# Design review: a minibinder against the Helicobacter pylori GmrSD restriction endonucleases C-terminal domain-containing protein

Target sequence: MLYEYELHHNPQTTLNFDGSIESIEHILPQKPDQGYSAKEKELSKNPHVVHALGNLLLIPKNANSSLSNKPFDEKRKEYMKGSYSEKEVAQKASFGLMEIKERSEKLLDFLIAHYNIAELVGESEIKAFKNNLLKEIQ

Starting binder: FEAIEKLNDFLLDANNEKALDIAERIYKEVVLISSPDSADYDKKEYDYDVEYFTKRIKEKRAEVKKLDKEKKLNQ

The site combined a hydrophobic, mostly helical target surface (L111, Y115, L120, V121, F129) with the target's N-terminus and polar loop residues such as Q30 and K61. The binder met it with its first two helices and the following loop.

Every structure and effect reported here was computed rather than measured. All mutations were in the binder, and each design was built on and compared with the template, the best design up to that point.

## Design 1

Predicted consequence of A3->I with D37->T: weakened binding. In the template, helix 1 residue A3 grazed target L133, and loop residue D37 formed a salt bridge with target K61. Threonine removed that charge, but the variant could not be placed reliably, leaving the cause open.

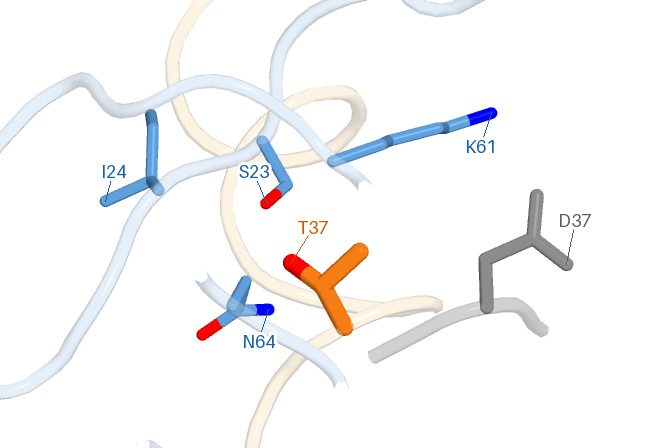
D37->T overlaid on the template's pose near target K61 and N64, with the old side chain gray, the new one orange and target residues blue. In every panel, a dashed line is a polar contact in that particular model; a bond that most other predictions lack is treated as absent in the text.

## Design 2

The binder was changed by A19->E and D37->Q, and predicted binding was impaired. A19, in helix 2, had lightly touched target L120. An acid beside that leucine or the loss of the charge facing target K61 may have hurt, though no dependable pose emerged.

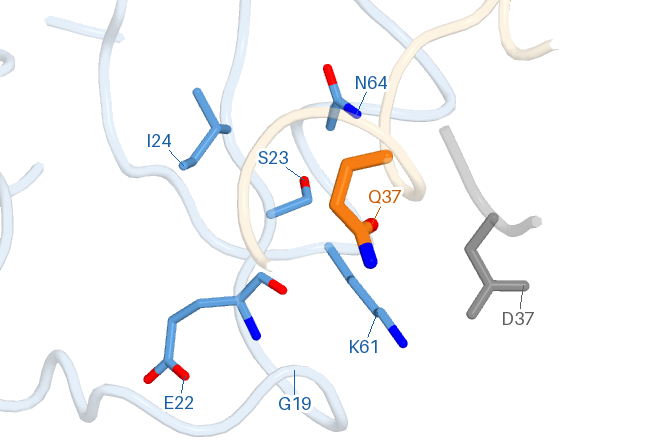
D37->Q overlaid on the template's pose near target S23, K61 and N64.

## Design 3

Basically, E2->P pushed predicted binding upward. At the start of helix 1, glutamate had hydrogen-bonded to target H48 but lay near the like charge of target E136. Proline rested against target H51 instead, probably relieving repulsion in a position where helices accept proline well. This became the template.

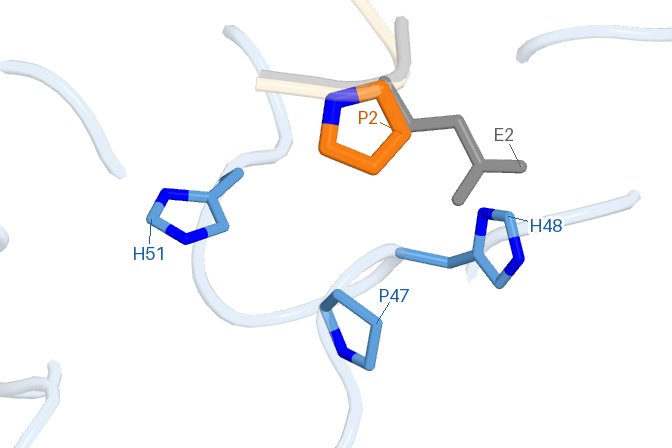
E2->P beside target P47, H48 and H51.

## Design 4

The consequence of F10->I with R25->I was weaker modelled binding. In helix 1, I10 kept the ring's contacts with target V121, E125 and F129 but lost I126. In helix 2, R25's salt bridge to target E4 and packing with F17 gave way to a glancing contact with target Y115. Either loss could have mattered.

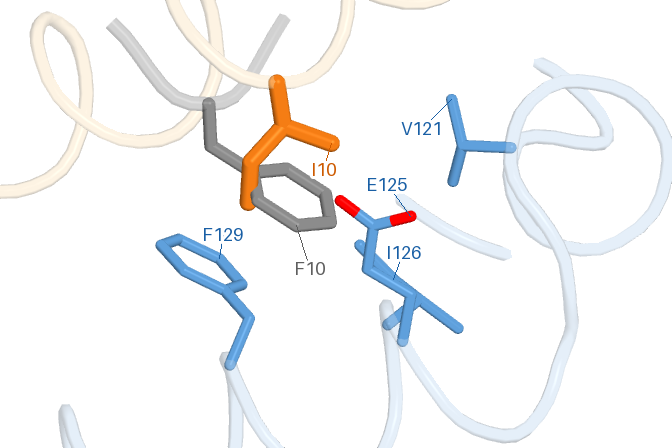
F10->I among target V121, E125, I126 and F129.

## Design 5

After F10->I and I22->M came a severe impairment of predicted binding. F10 had occupied the patch around target F129, and helix 2 residue I22 had leaned on target Y115. Reshaping both hydrophobic contacts may have been too much, but the new arrangement was uncertain.

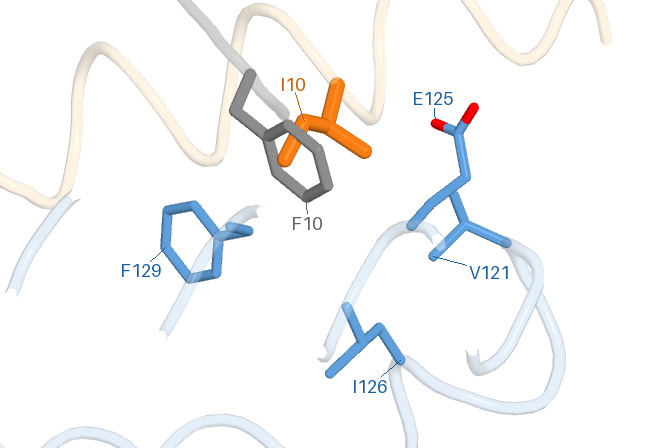
F10->I with target V121, E125, I126 and F129.

## Design 6

N16->K moved expected binding essentially nowhere. The loop asparagine had only brushed target L120, whereas lysine packed against it and hydrogen-bonded to its backbone. Binder K6 meanwhile lost contact with target F129, possibly offsetting the gain. The template stayed.

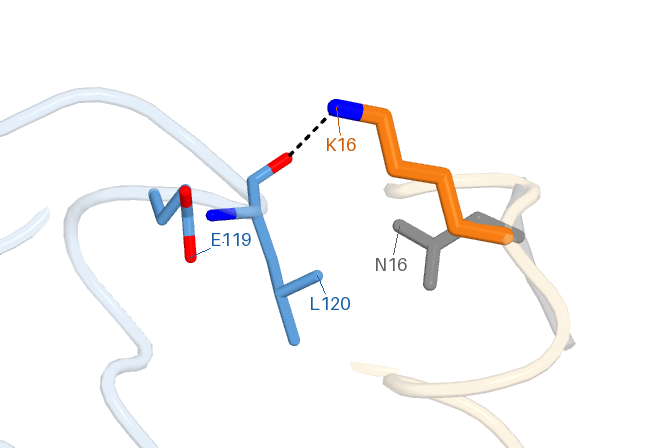
N16->K beside target E119 and L120.

## Design 7

Computed consequence of F1->M with Y41->F: strengthened binding. At the binder's N-terminus, methionine kept target H51 and exchanged H26 for L56, a plausible partner for a flexible, nonpolar chain. Loop residue Y41 had lacked a stable contact, while F41 hydrogen-bonded through its backbone to target K31. Binder L7 and V30 also gained target L53 and L56, respectively. Both mutations were carried forward, their contributions unseparated.

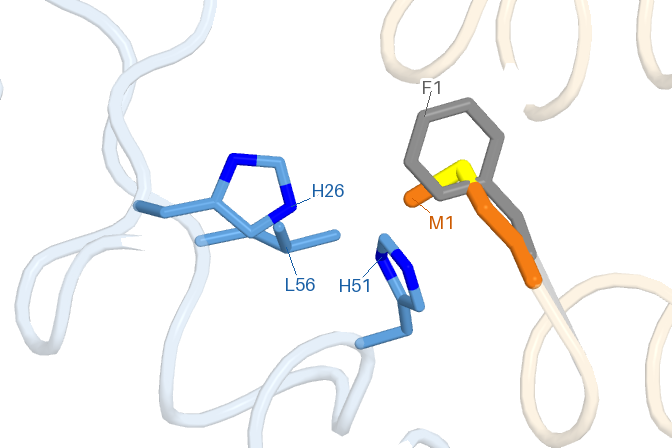
F1->M among target H26, H51 and L56.

## Design 8

The binder was changed by F10->V, with no net effect on predicted binding. Valine retained target V121 and F129 while giving up E125 and I126, suggesting that the ring's extra reach was dispensable. That cast some suspicion on the partner mutations in designs 4 and 5. The template kept F10.

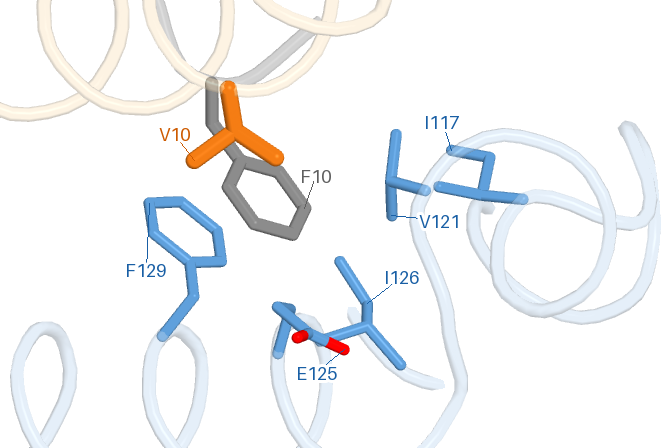
F10->V among target V121, E125, I126 and F129.

## Design 9

Together, N16->K and S35->D pushed modelled binding upward. K16 turned a marginal contact with target L120 into packing, and hydrogen-bonded to the backbone of target E119 and L120. Loop position 35 lay against target K61 before and after, but now carried a complementary charge. Since N16->K alone had been neutral, aspartate plausibly helped, although the template had changed since then and no salt bridge appeared. Both mutations were kept.

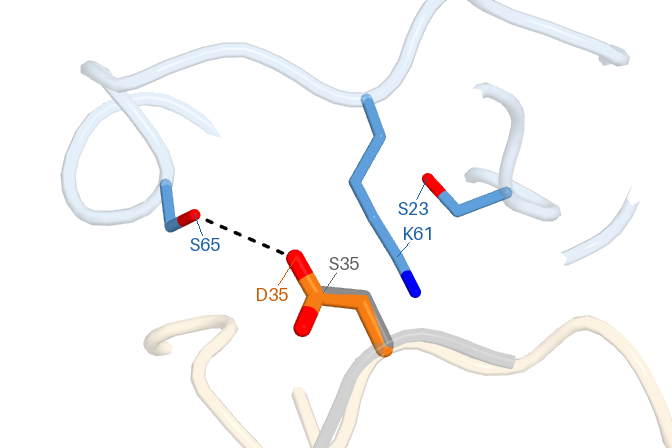
S35->D near target S23, K61 and S65.

## Design 10

Predicted consequence of D40->T: weakened binding. The loop aspartate had packed against target P29, Q30 and S68 and hydrogen-bonded to the backbone of Q30 and K31. Threonine kept its own backbone bond to target Q30 and packed against K31, S68 and N69. The bonds to the target's backbone disappeared, which probably explained the decline.

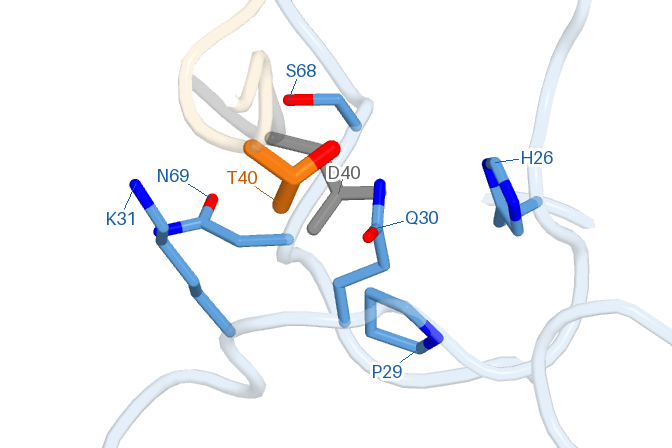
D40->T among target P29, Q30, K31, S68 and N69.

## Design 11

The binder received K6->I, and no net change in computed binding followed. This helix 1 position kept target L133 and traded a salt bridge with target E136 for packing against F129. Hydrophobic contact apparently compensated for the charge pair. The template retained K6.

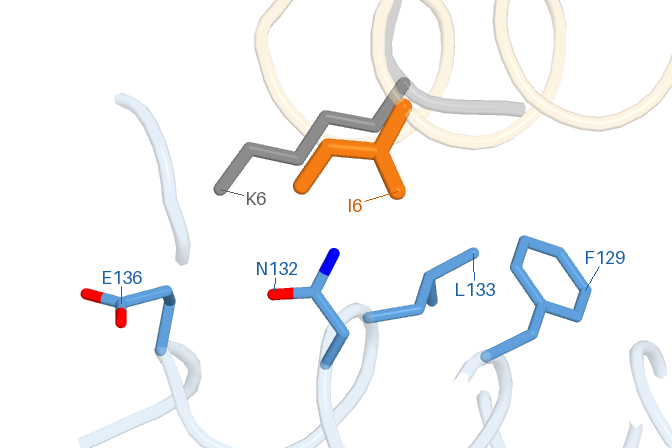
K6->I beside target F129, L133 and E136.

## Design 12

A14->P and E45->L drove predicted binding sharply downward. A14 had skimmed target L120 and V121, and helix 3 residue E45 had touched target H51. No trustworthy pose remained. Proline may have distorted the end of helix 1, or leucine may have suited its surroundings less than the acid did.

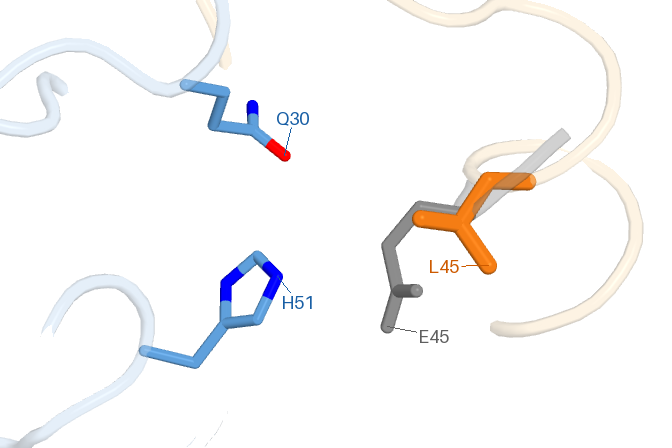
E45->L overlaid on the template's pose near target Q30 and H51.

## Design 13

The consequence of F41->H with D42->E was weaker expected binding. In the binder's loop, H41 lost the backbone hydrogen bond to target K31, while the longer E42 reached target Q30 as well as K31. A shift in loop geometry may have outweighed the added contact.

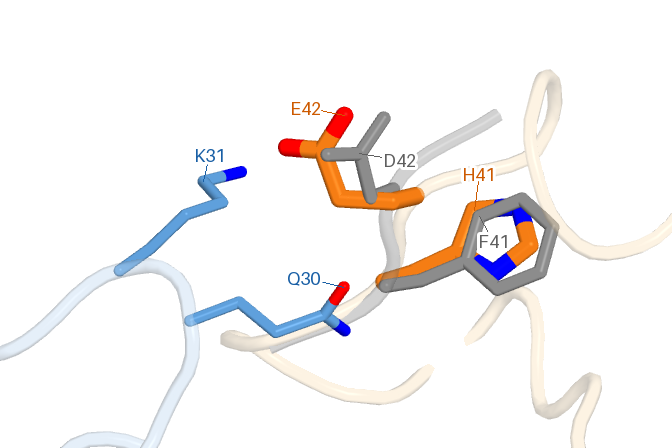
F41->H and D42->E beside target Q30 and K31.

## Design 14

The binder was changed by A14->L and R25->L, and modelled binding suffered. L14 packed against target L120 and V121, which alanine had hardly reached. L25 met target Y115 but gave up F17 and the E4 salt bridge. As in design 4, losing arginine was a plausible but unisolated cause.

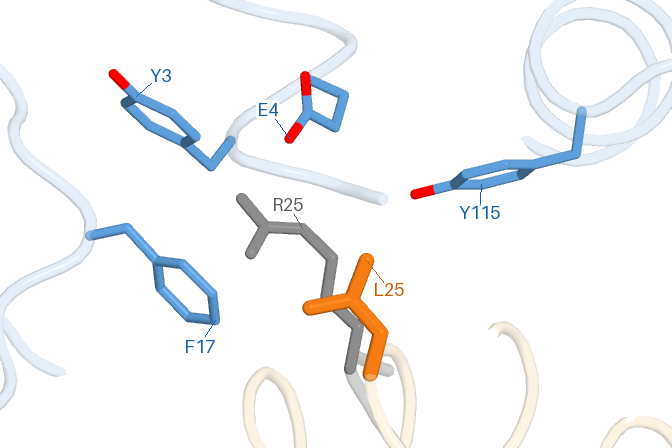
R25->L among target E4, F17 and Y115.

## Design 15

L7->F with E29->Y pushed predicted binding far downward. In helix 1, L7 had nestled among target L53, L111 and F129. In helix 2, E29 had hydrogen-bonded to the backbone of target M1, L2 and Y3. The rings may have crowded the first site or disrupted bonding at the second, but their placement was unresolved.

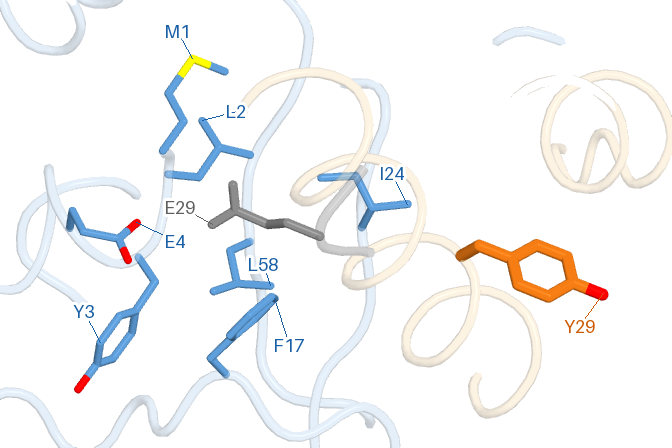
E29->Y overlaid on the template's pose near target M1, L2, Y3 and F17.

## Design 16

Computed consequence of K18->L with V30->I: greatly weakened binding. These helix 2 residues had contacted target L120 and L56, respectively. The variant had no reliable pose, and the old contacts did not explain so large a drop.

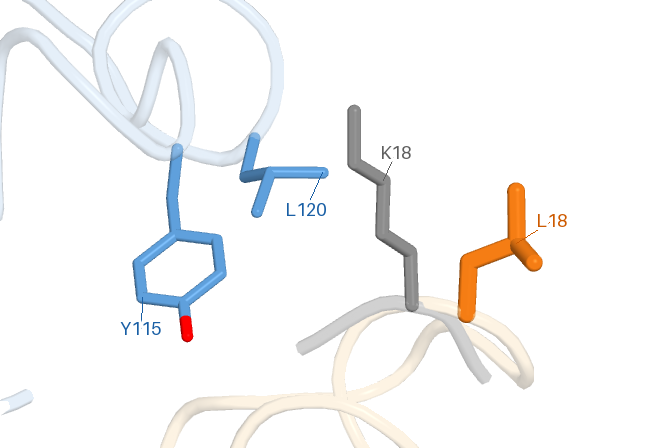
K18->L overlaid on the template's pose near target Y115 and L120.

## Design 17

The binder took K16->R and D35->Y, and a large impairment of predicted binding followed. K16 had bonded to the backbone of target E119 and L120, and D35 had adjoined target K61. Replacing a small acid with a ring was the more drastic change, but an uncertain pose prevented assigning blame.

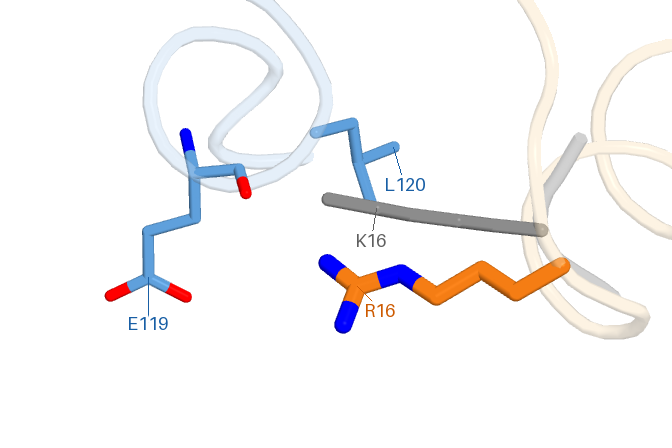
K16->R overlaid on the template's pose near target E119 and L120.

## Design 18

Basically, F10->A and D40->L sent expected binding steeply downward. Alanine removed most of the side chain facing target V121 and F129, and leucine lacked the oxygens to accept hydrogen bonds from target Q30 and K31. Both may have contributed, though the complex could not be modelled with confidence.

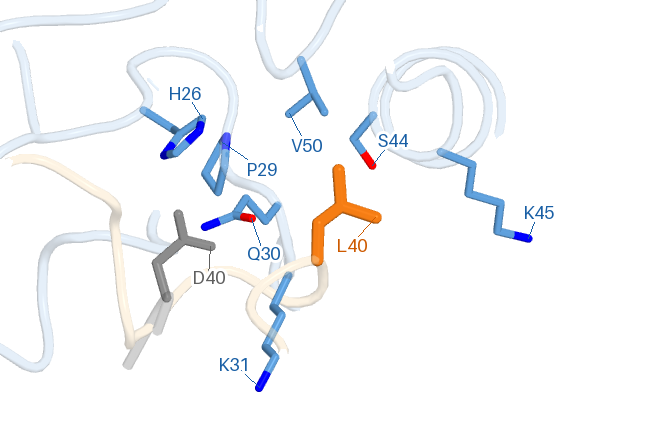
D40->L overlaid on the template's pose near target P29, Q30 and K31.

## Design 19

Predicted consequence of K6->Q with D40->N: weakened binding. Q6 kept target L133 but lost the E136 salt bridge, without gaining F129 as isoleucine had. N40 preserved the packing and the bonds to the backbone of target Q30 and K31, but lost its own backbone bond to Q30. Removing either charge could have been responsible.

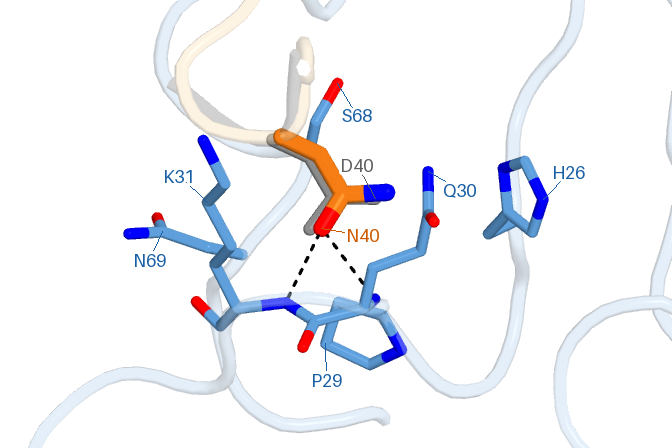
D40->N among target P29, Q30, K31 and S68.

## The best design and what the target wants

Design 9 ranked highest, with predicted binding far better than the start's. It carried F1->M, E2->P, N16->K, S35->D and Y41->F.

Final binder: MPAIEKLNDFLLDANKEKALDIAERIYKEVVLISDPDSADFDKKEYDYDVEYFTKRIKEKRAEVKKLDKEKKLNQ

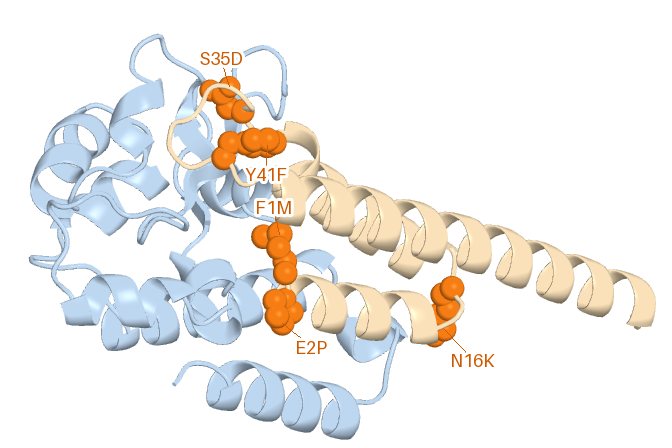
The final complex, with the target pale blue, the binder pale orange and side chains that differ from the start as orange spheres.

The predictions favored a hydrophobic helical face, with binder L7, F10, I22, I26 and V30 covering target L53, L56, L111, Y115, V121 and F129. Position 10 accepted valine, and position 6 accepted either lysine or isoleucine. At position 2, proline was preferred to an acid near target E136.

Around that face, the best model used polar side chains to reach the target's backbone: binder E29 at the target's N-terminus, D40 at target Q30 and K31, and K16 at target E119 and L120. It also matched charges, placing binder R25 against target E4 and binder D35 beside target K61.

The clearest single mutation to avoid was D40->T. Paired mutations, whose effects could not be separated, also argued against removing the charges at binder positions 25, 29, 35 and 37, putting proline late in helix 1, or reshaping the contacts at 7, 18, 22, 30 and 41.